Nanobody mutations against an SCP domain-containing protein

The starting design is a 114-residue nanobody (VHH), modelled against a positively charged helix and a neighbouring strand of an SCP domain-containing protein from Adineta steineri.

Target sequence: MIHYDDDNDDDEEDDDDEDEGAQRCAEQMARTGKLEHSPAEMRNLGRQTLGENFSASFQSELTGEKMVRKWMKEGKRYMFGFDGRKDTENFTQSVWQASREIGVGRARSEDGNWWYGVVVFDPPGNIPNQYSNNVFLPADKA

Starting nanobody: DVQLQESGGGLVQAGGSLRLSCAASGSIDSFFEMGWWRQAPGKEREFVARIDDEGYITLADSVKGRFTISIDSAENTLALQMNRLKPEDTAVYYCFAEDNRAYWGQGTQVTVSS

Structure prediction before any mutation:
Amino acid sequence: MIHYDDDNDDDEEDDDDEDEGAQRCAEQMARTGKLEHSPAEMRNLGRQTLGENFSASFQSELTGEKMVRKWMKEGKRYMFGFDGRKDTENFTQSVWQASREIGVGRARSEDGNWWYGVVVFDPPGNIPNQYSNNVFLPADKA
Amino acid sequence: DVQLQESGGGLVQAGGSLRLSCAASGSIDSFFEMGWWRQAPGKEREFVARIDDEGYITLADSVKGRFTISIDSAENTLALQMNRLKPEDTAVYYCFAEDNRAYWGQGTQVTVSS
């Protein structure tokens, strides 16, 4: 007999739900060795699929600071005022104005040679036709 | 897709020097990190040297004081100056570069004879 419960609020978990989602994604990348977007169900916290940035590093610890620096360098290729492309998506998600909360996960490959890092974003960014309202030019120097 | 091309390998007597170069198909300034790894027959690939986009350099203990890593932005190349070479330095040397992905060159053979 299958039991259904309308008040199943397992999405009422603590503030670390995004971290748990990001961690599952990082662990899958470390297990498969594939640096690609995680399946949508791994990034879904019951309401919507979260945005996702990812990175890998060979034989060097992938700190949060290192991930952000790597993603921000994609910004050199981004054409402001336009929807982004795949090769700038970590940058545009990182600076997406509407995104408010993040979760962070990191995992090491079984042979120890690779670090994988994932950040998930709530609300998700990189939404078509919304870049001009969410990705702004850097401020000019004073 | 980024391509890396090593050059400068060869045969040298112990105590000698070699300079390896690595040319990149894309702008070298776009990488977060570049470096050199090496692999001797029957061994796993091992770290030799790295330089990041802020200029911080890390060298393996076994080459410290003998090898120097540098970037030539004008020539868009990474270099490894190897001095006081030992037979133990004999290996295929691989250029490495990393943005959010990792890229490897095809390798160049360095052989140090006794």

Numbering is sequential along each chain, with no antibody scheme applied. The binder's CDR1 and CDR2 loops face the helix: Phe32 rests against target Lys66, Arg69 and Lys70, while Asp53 and Glu54 form salt bridges. In CDR3, Glu98 and Asn100 reach both helix and strand. Binder Trp37, Phe96 and Trp104 gather around target Phe58.

All structures and binding outcomes here are computed, not measured. Each variant mutates the reference, the best binder so far, and is compared with it.

Is p.Phe31Ile + p.Asp53Ser likely to hurt the interaction with the target?

Prediction: No, it probably stays the same, and the reference stands. Binder Ile31, like phenylalanine, only grazes target Lys73. Ser53 touches that lysine but loses the aspartate's salt bridges to it and to target Arg69. New bridges from binder Glu33 and Asp52 to target Lys66 and Arg69 may compensate.

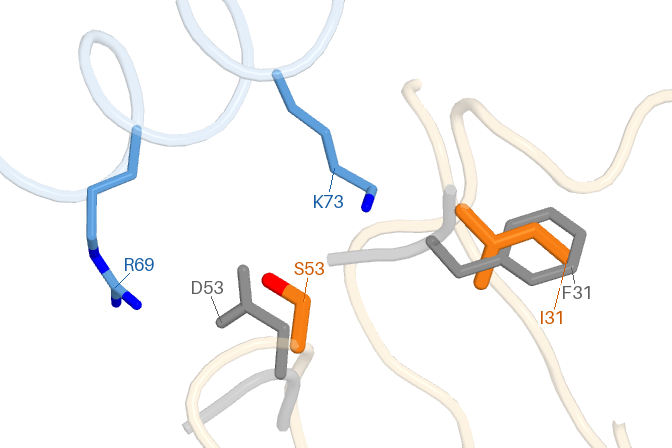
Mutations p.Phe31Ile + p.Asp53Ser near target Arg69 and Lys73, with old side chains gray, new ones orange and target residues blue. These views use one predicted model apiece and draw its polar contacts as dashes; the text counts only contacts that most of the models share.

Does p.Glu98Ile reduce the binder's predicted affinity?

Prediction: Yes, sharply, and it is discarded. Binder Glu98 forms salt bridges with target Lys66 and Lys70 and hydrogen bonds with target Ser57 and the Phe58 backbone. Isoleucine's hydrocarbon side chain can do neither, which probably explains why the variant cannot be placed reliably.

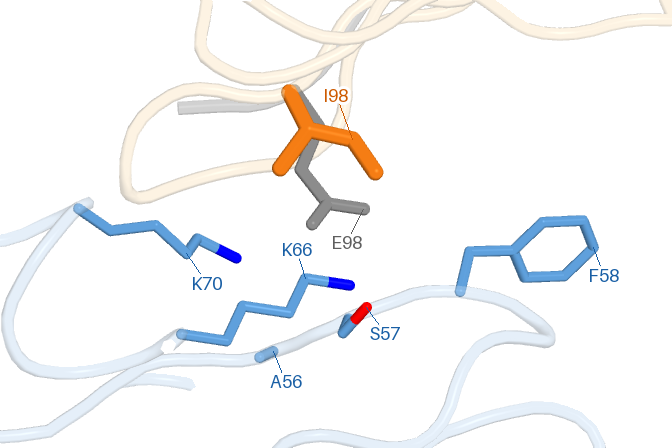
Mutation p.Glu98Ile overlaid on the reference pose, with target Ser57, Phe58, Lys66 and Lys70.

Does p.Asp99Glu make the modelled binder stick better?

Prediction: No, binding stays roughly where it was, so Asp99 remains. Either acid at this CDR3 position bonds to target Lys70 through its backbone, so side-chain length plausibly matters little. Binder Asp53 loses its bridge to target Arg69 without evident cost.

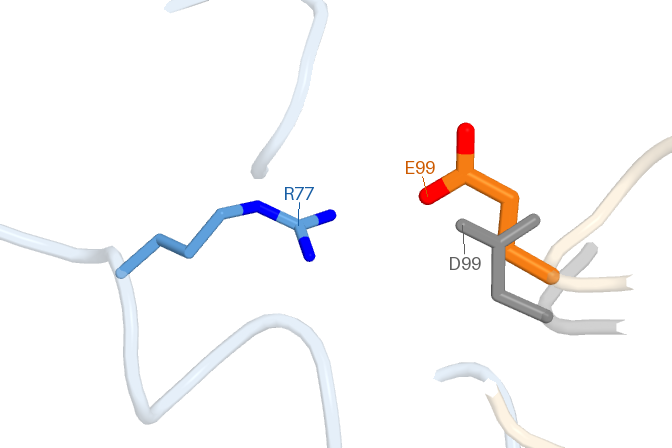
Mutation p.Asp99Glu with target Arg77.

Could you tell me whether p.Phe31Leu + p.Glu54Pro is likely to hurt the interaction?

Prediction: No, it should actually help, and this becomes the reference. Binder Phe31 only brushed target Lys73, whereas Leu31 makes a backbone hydrogen bond to it. Pro54 trades a salt bridge for packing against target Arg69. Elsewhere, binder Glu33 gains a bridge to target Lys66, while binder Asp53 loses one to target Arg69. These mixed changes single out neither mutation as the cause.

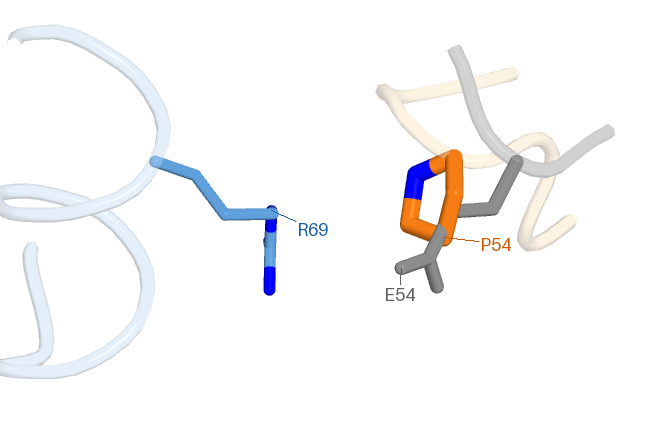
Mutation p.Glu54Pro beside target Arg69.

Does p.Phe32Glu + p.Asn100Leu reduce the expected affinity?

Prediction: Yes, greatly, and both are dropped. In the reference, binder Phe32 lies against target Lys70 and Lys73, while Asn100 hydrogen-bonds to target Lys70 and the Ala56 backbone. No dependable pose emerges for the variant. Losing the aromatic surface, the amide or both could be responsible.

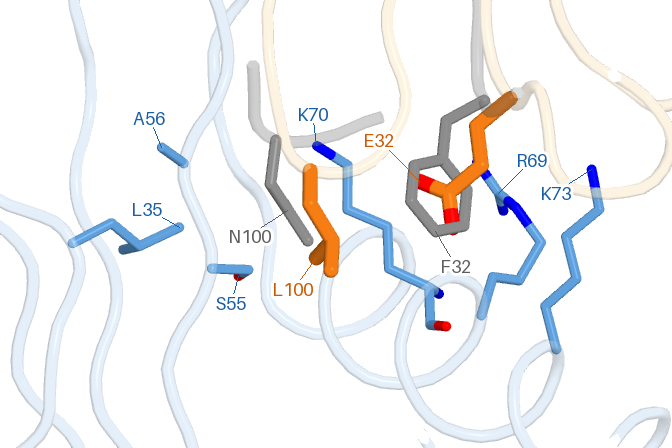
Mutations p.Phe32Glu + p.Asn100Leu overlaid on the reference pose, with target Ser55, Ala56, Lys70 and Lys73.

Would you expect p.Arg50Tyr + p.Asn100Lys + p.Ala102Leu to make the binder stick better?

Prediction: No, binding becomes far worse, and the reference holds. Beforehand, binder Arg50 in CDR2 skims target Ser60, Asn100 fits against target Leu35 and Ser55, and Ala102 in CDR3 meets target Trp114. Longer side chains at 100 and 102 may crowd this surface, but the variant's placement is too uncertain to tell.

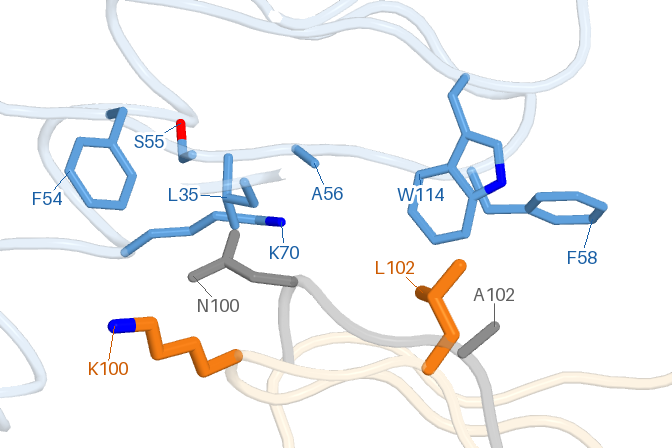
Mutations p.Asn100Lys + p.Ala102Leu overlaid on the reference pose, with target Leu35, Ser55, Lys70 and Trp114.

Is p.Phe96Tyr + p.Asn100Lys + p.Ala102Leu likely to hurt the interaction?

Prediction: Yes, probably severely, and it is set aside. Tyrosine adds a hydroxyl to the CDR3 ring that contacts target Phe58, and again no convincing complex forms. The two mutations shared with the previous variant are natural suspects, though neither is tested alone.

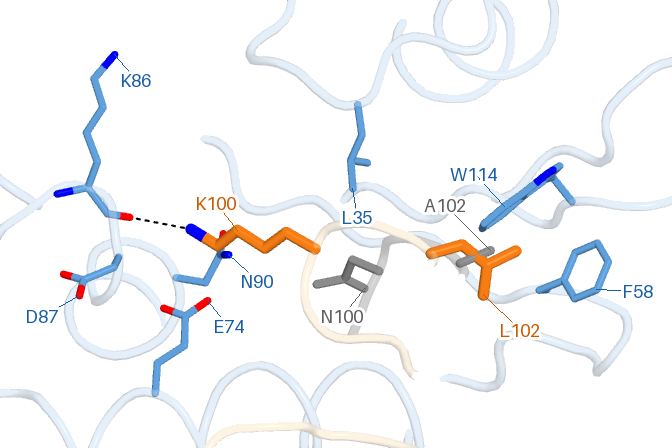
Mutations p.Asn100Lys + p.Ala102Leu with target Leu35, Phe58, Glu74 and Trp114.

Does p.Ala102Gly reduce the computed affinity?

Prediction: No, it raises it, giving a new reference. Removing the methyl group leaves little contact with target Trp114. However, binder Ser30 and Glu98 gain hydrogen bonds to target Arg77 and Ser57, and binder Asp53 regains its bridge to target Arg69, while some other contacts lapse. Glycine's small size or flexibility may let the loops settle more favorably.

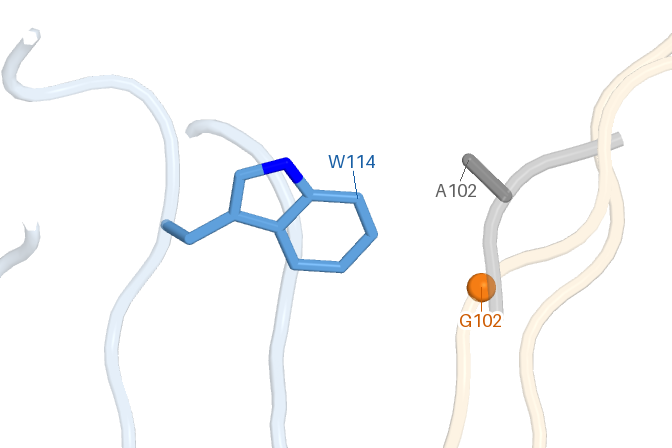
Mutation p.Ala102Gly beside target Trp114.

Does p.Ser30Asp + p.Pro54Glu + p.Tyr56Glu make the modelled binder stick better?

Prediction: No, binding is about level, and the reference stays. In CDR1, Asp30 replaces a hydrogen bond to target Arg77 with a salt bridge. In CDR2, Glu54 bridges to target Arg69, while position 56 makes no lasting contact either way. The cost of stripping water from these charges may offset their attraction.

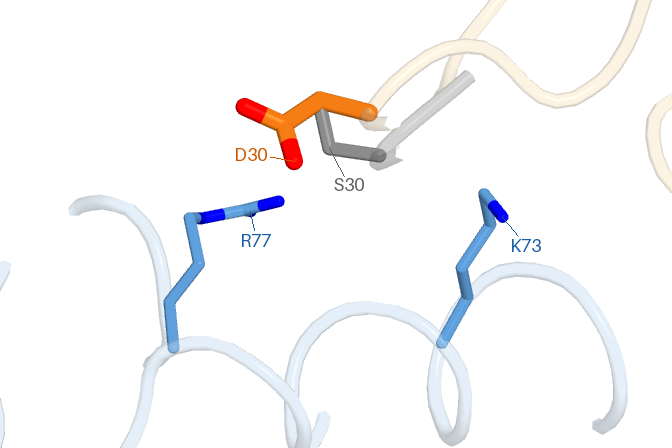
Mutation p.Ser30Asp with target Lys73 and Arg77.

Is p.Ser30Asn + p.Asp52Asn + p.Pro54Glu likely to harm the interaction?

Prediction: No, it should help, and all three enter the reference. Binder Asn30 leans against target Arg77 where serine made a hydrogen bond. The restored Glu54 both packs against and bridges to target Arg69, which proline now scarcely reached. Position 52 in CDR2 loses its charge but has no stable contact before or after. The previous variant also carried Glu54 without a gain, so the accompanying mutations appear to matter.

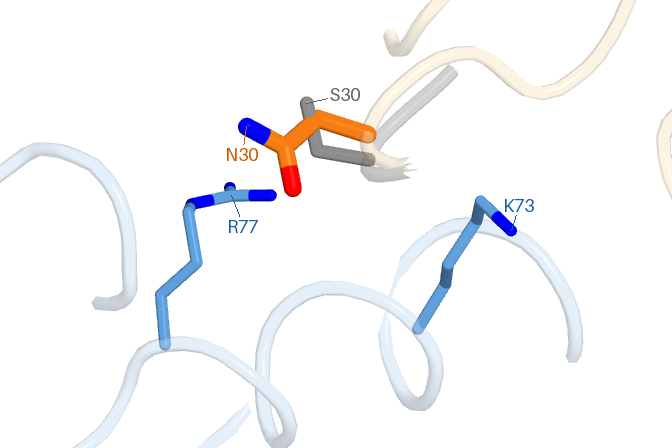
Mutation p.Ser30Asn with target Lys73 and Arg77.

Does p.Arg50Tyr + p.Asp99Thr + p.Arg101Lys reduce the predicted affinity?

Prediction: Yes, by a wide margin, so none is kept. Binder Arg50 and Arg101 hydrogen-bond to the backbones of target Gln59 and Leu35. Both bonds vanish, as does that from binder Glu98 to the target Phe58 backbone. Thr99 retains the backbone bond to target Lys70, so suspicion falls more on losing the arginines.

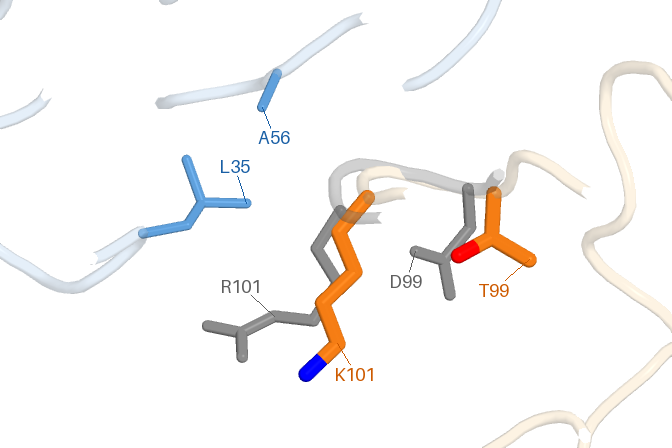
Mutations p.Asp99Thr + p.Arg101Lys with target Leu35 and Ala56.

Would you expect p.Asp29Trp + p.Glu54Trp + p.Asp99Tyr to make the binder stick better?

Prediction: No, it binds much worse and is rejected. In CDR1, Trp29 touches target Lys76 instead of making a backbone bond to target Lys73. Trp54 still meets target Arg69 but cannot form a salt bridge, and Tyr99 keeps its backbone bond. Binder Asn100 also loses its hydrogen bond to target Glu74. Replacing three acids with bulky rings probably suits this basic helix poorly.

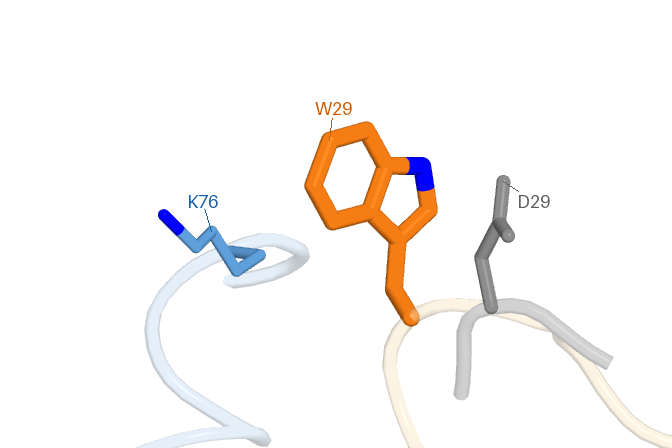
Mutation p.Asp29Trp beside target Lys76.

Could you tell me whether p.Asn30Thr is likely to hurt the interaction?

Prediction: No, it probably stays the same, and Asn30 is retained. Threonine keeps the packing against target Arg77 and adds a hydrogen bond to it without clear benefit. This position seems to accept several small polar residues.

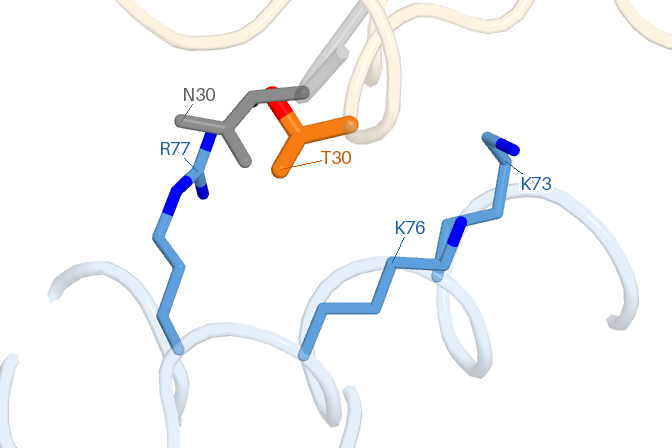
Mutation p.Asn30Thr with target Lys73, Lys76 and Arg77.

Does p.Phe96Gly + p.Glu98Pro + p.Asp99Tyr reduce the expected affinity?

Prediction: Yes, drastically, and the reference is unchanged. The variant has no trustworthy pose. Glycine removes the ring lying against target Phe58 and Trp114, and proline removes the acid pairing with target Lys66 and Lys70, while position 99 contributed a backbone bond. The earlier isoleucine result suggests that losing binder Glu98 could suffice.

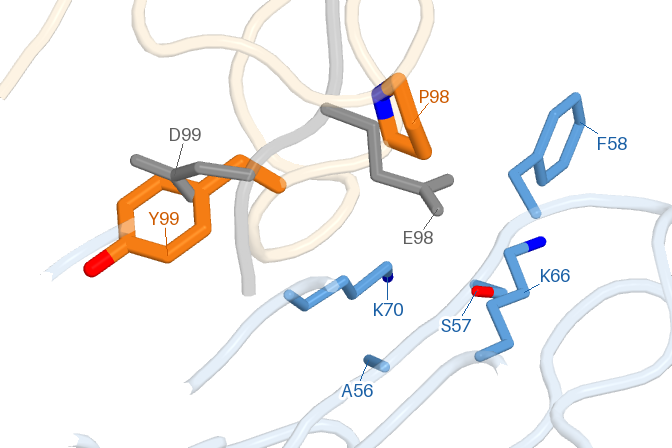
Mutations p.Glu98Pro + p.Asp99Tyr overlaid on the reference pose, with target Ser57, Phe58, Lys66 and Lys70.

Does p.Leu31Gln make the modelled binder stick better?

Prediction: No, binding is far worse, and Leu31 stays. Leucine hardly reaches target Lys73, whereas glutamine hydrogen-bonds to target Arg77. Yet binder Phe32 loses contact with target Lys66 and Arg69, and binder Asp29 loses its backbone bond to target Lys73. A hydrophobic residue at 31 may help hold CDR1 in shape.

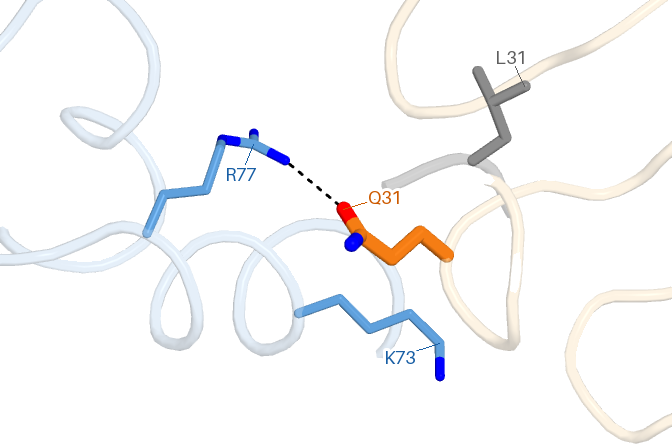
Mutation p.Leu31Gln with target Lys73 and Arg77.

The best design overall carries p.Ser30Asn + p.Phe31Leu + p.Asp52Asn + p.Ala102Gly, with position 54 back at its original glutamate. It is predicted to bind far better than the start, with a confidently modelled interface.

Final nanobody: DVQLQESGGGLVQAGGSLRLSCAASGSIDNLFEMGWWRQAPGKEREFVARINDEGYITLADSVKGRFTISIDSAENTLALQMNRLKPEDTAVYYCFAEDNRGYWGQGTQVTVSS

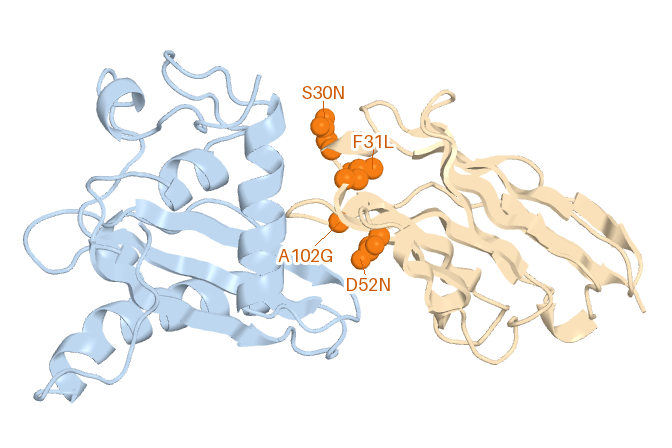
The final complex, with the target pale blue, the binder pale orange and side chains differing from the start as orange spheres.

What does this target want from a binder? The predictions favor a polar CDR3 core: Glu98 pairing with target Lys66 and Lys70, and probably Asn100 bonding to target Ser55, Trp71 and Glu74. Around it, binder aromatics at 37, 96 and 104 cover target Phe58, and binder Arg50 and Arg101 reach the target backbone. Phe32 and the acids at 53 and 54 face the basic helix, although those acids appear replaceable in some combinations.

The predictions also favor glycine at binder position 102, a hydrophobic residue at 31 and a small polar one at 30. They argue against replacing Glu98 or putting glutamine at 31 and, less certainly because the mutations came in groups, against enlarging 100 and 102, replacing both arginines or exchanging several acids for aromatics. An extra salt bridge or hydrogen bond does not by itself ensure better predicted binding.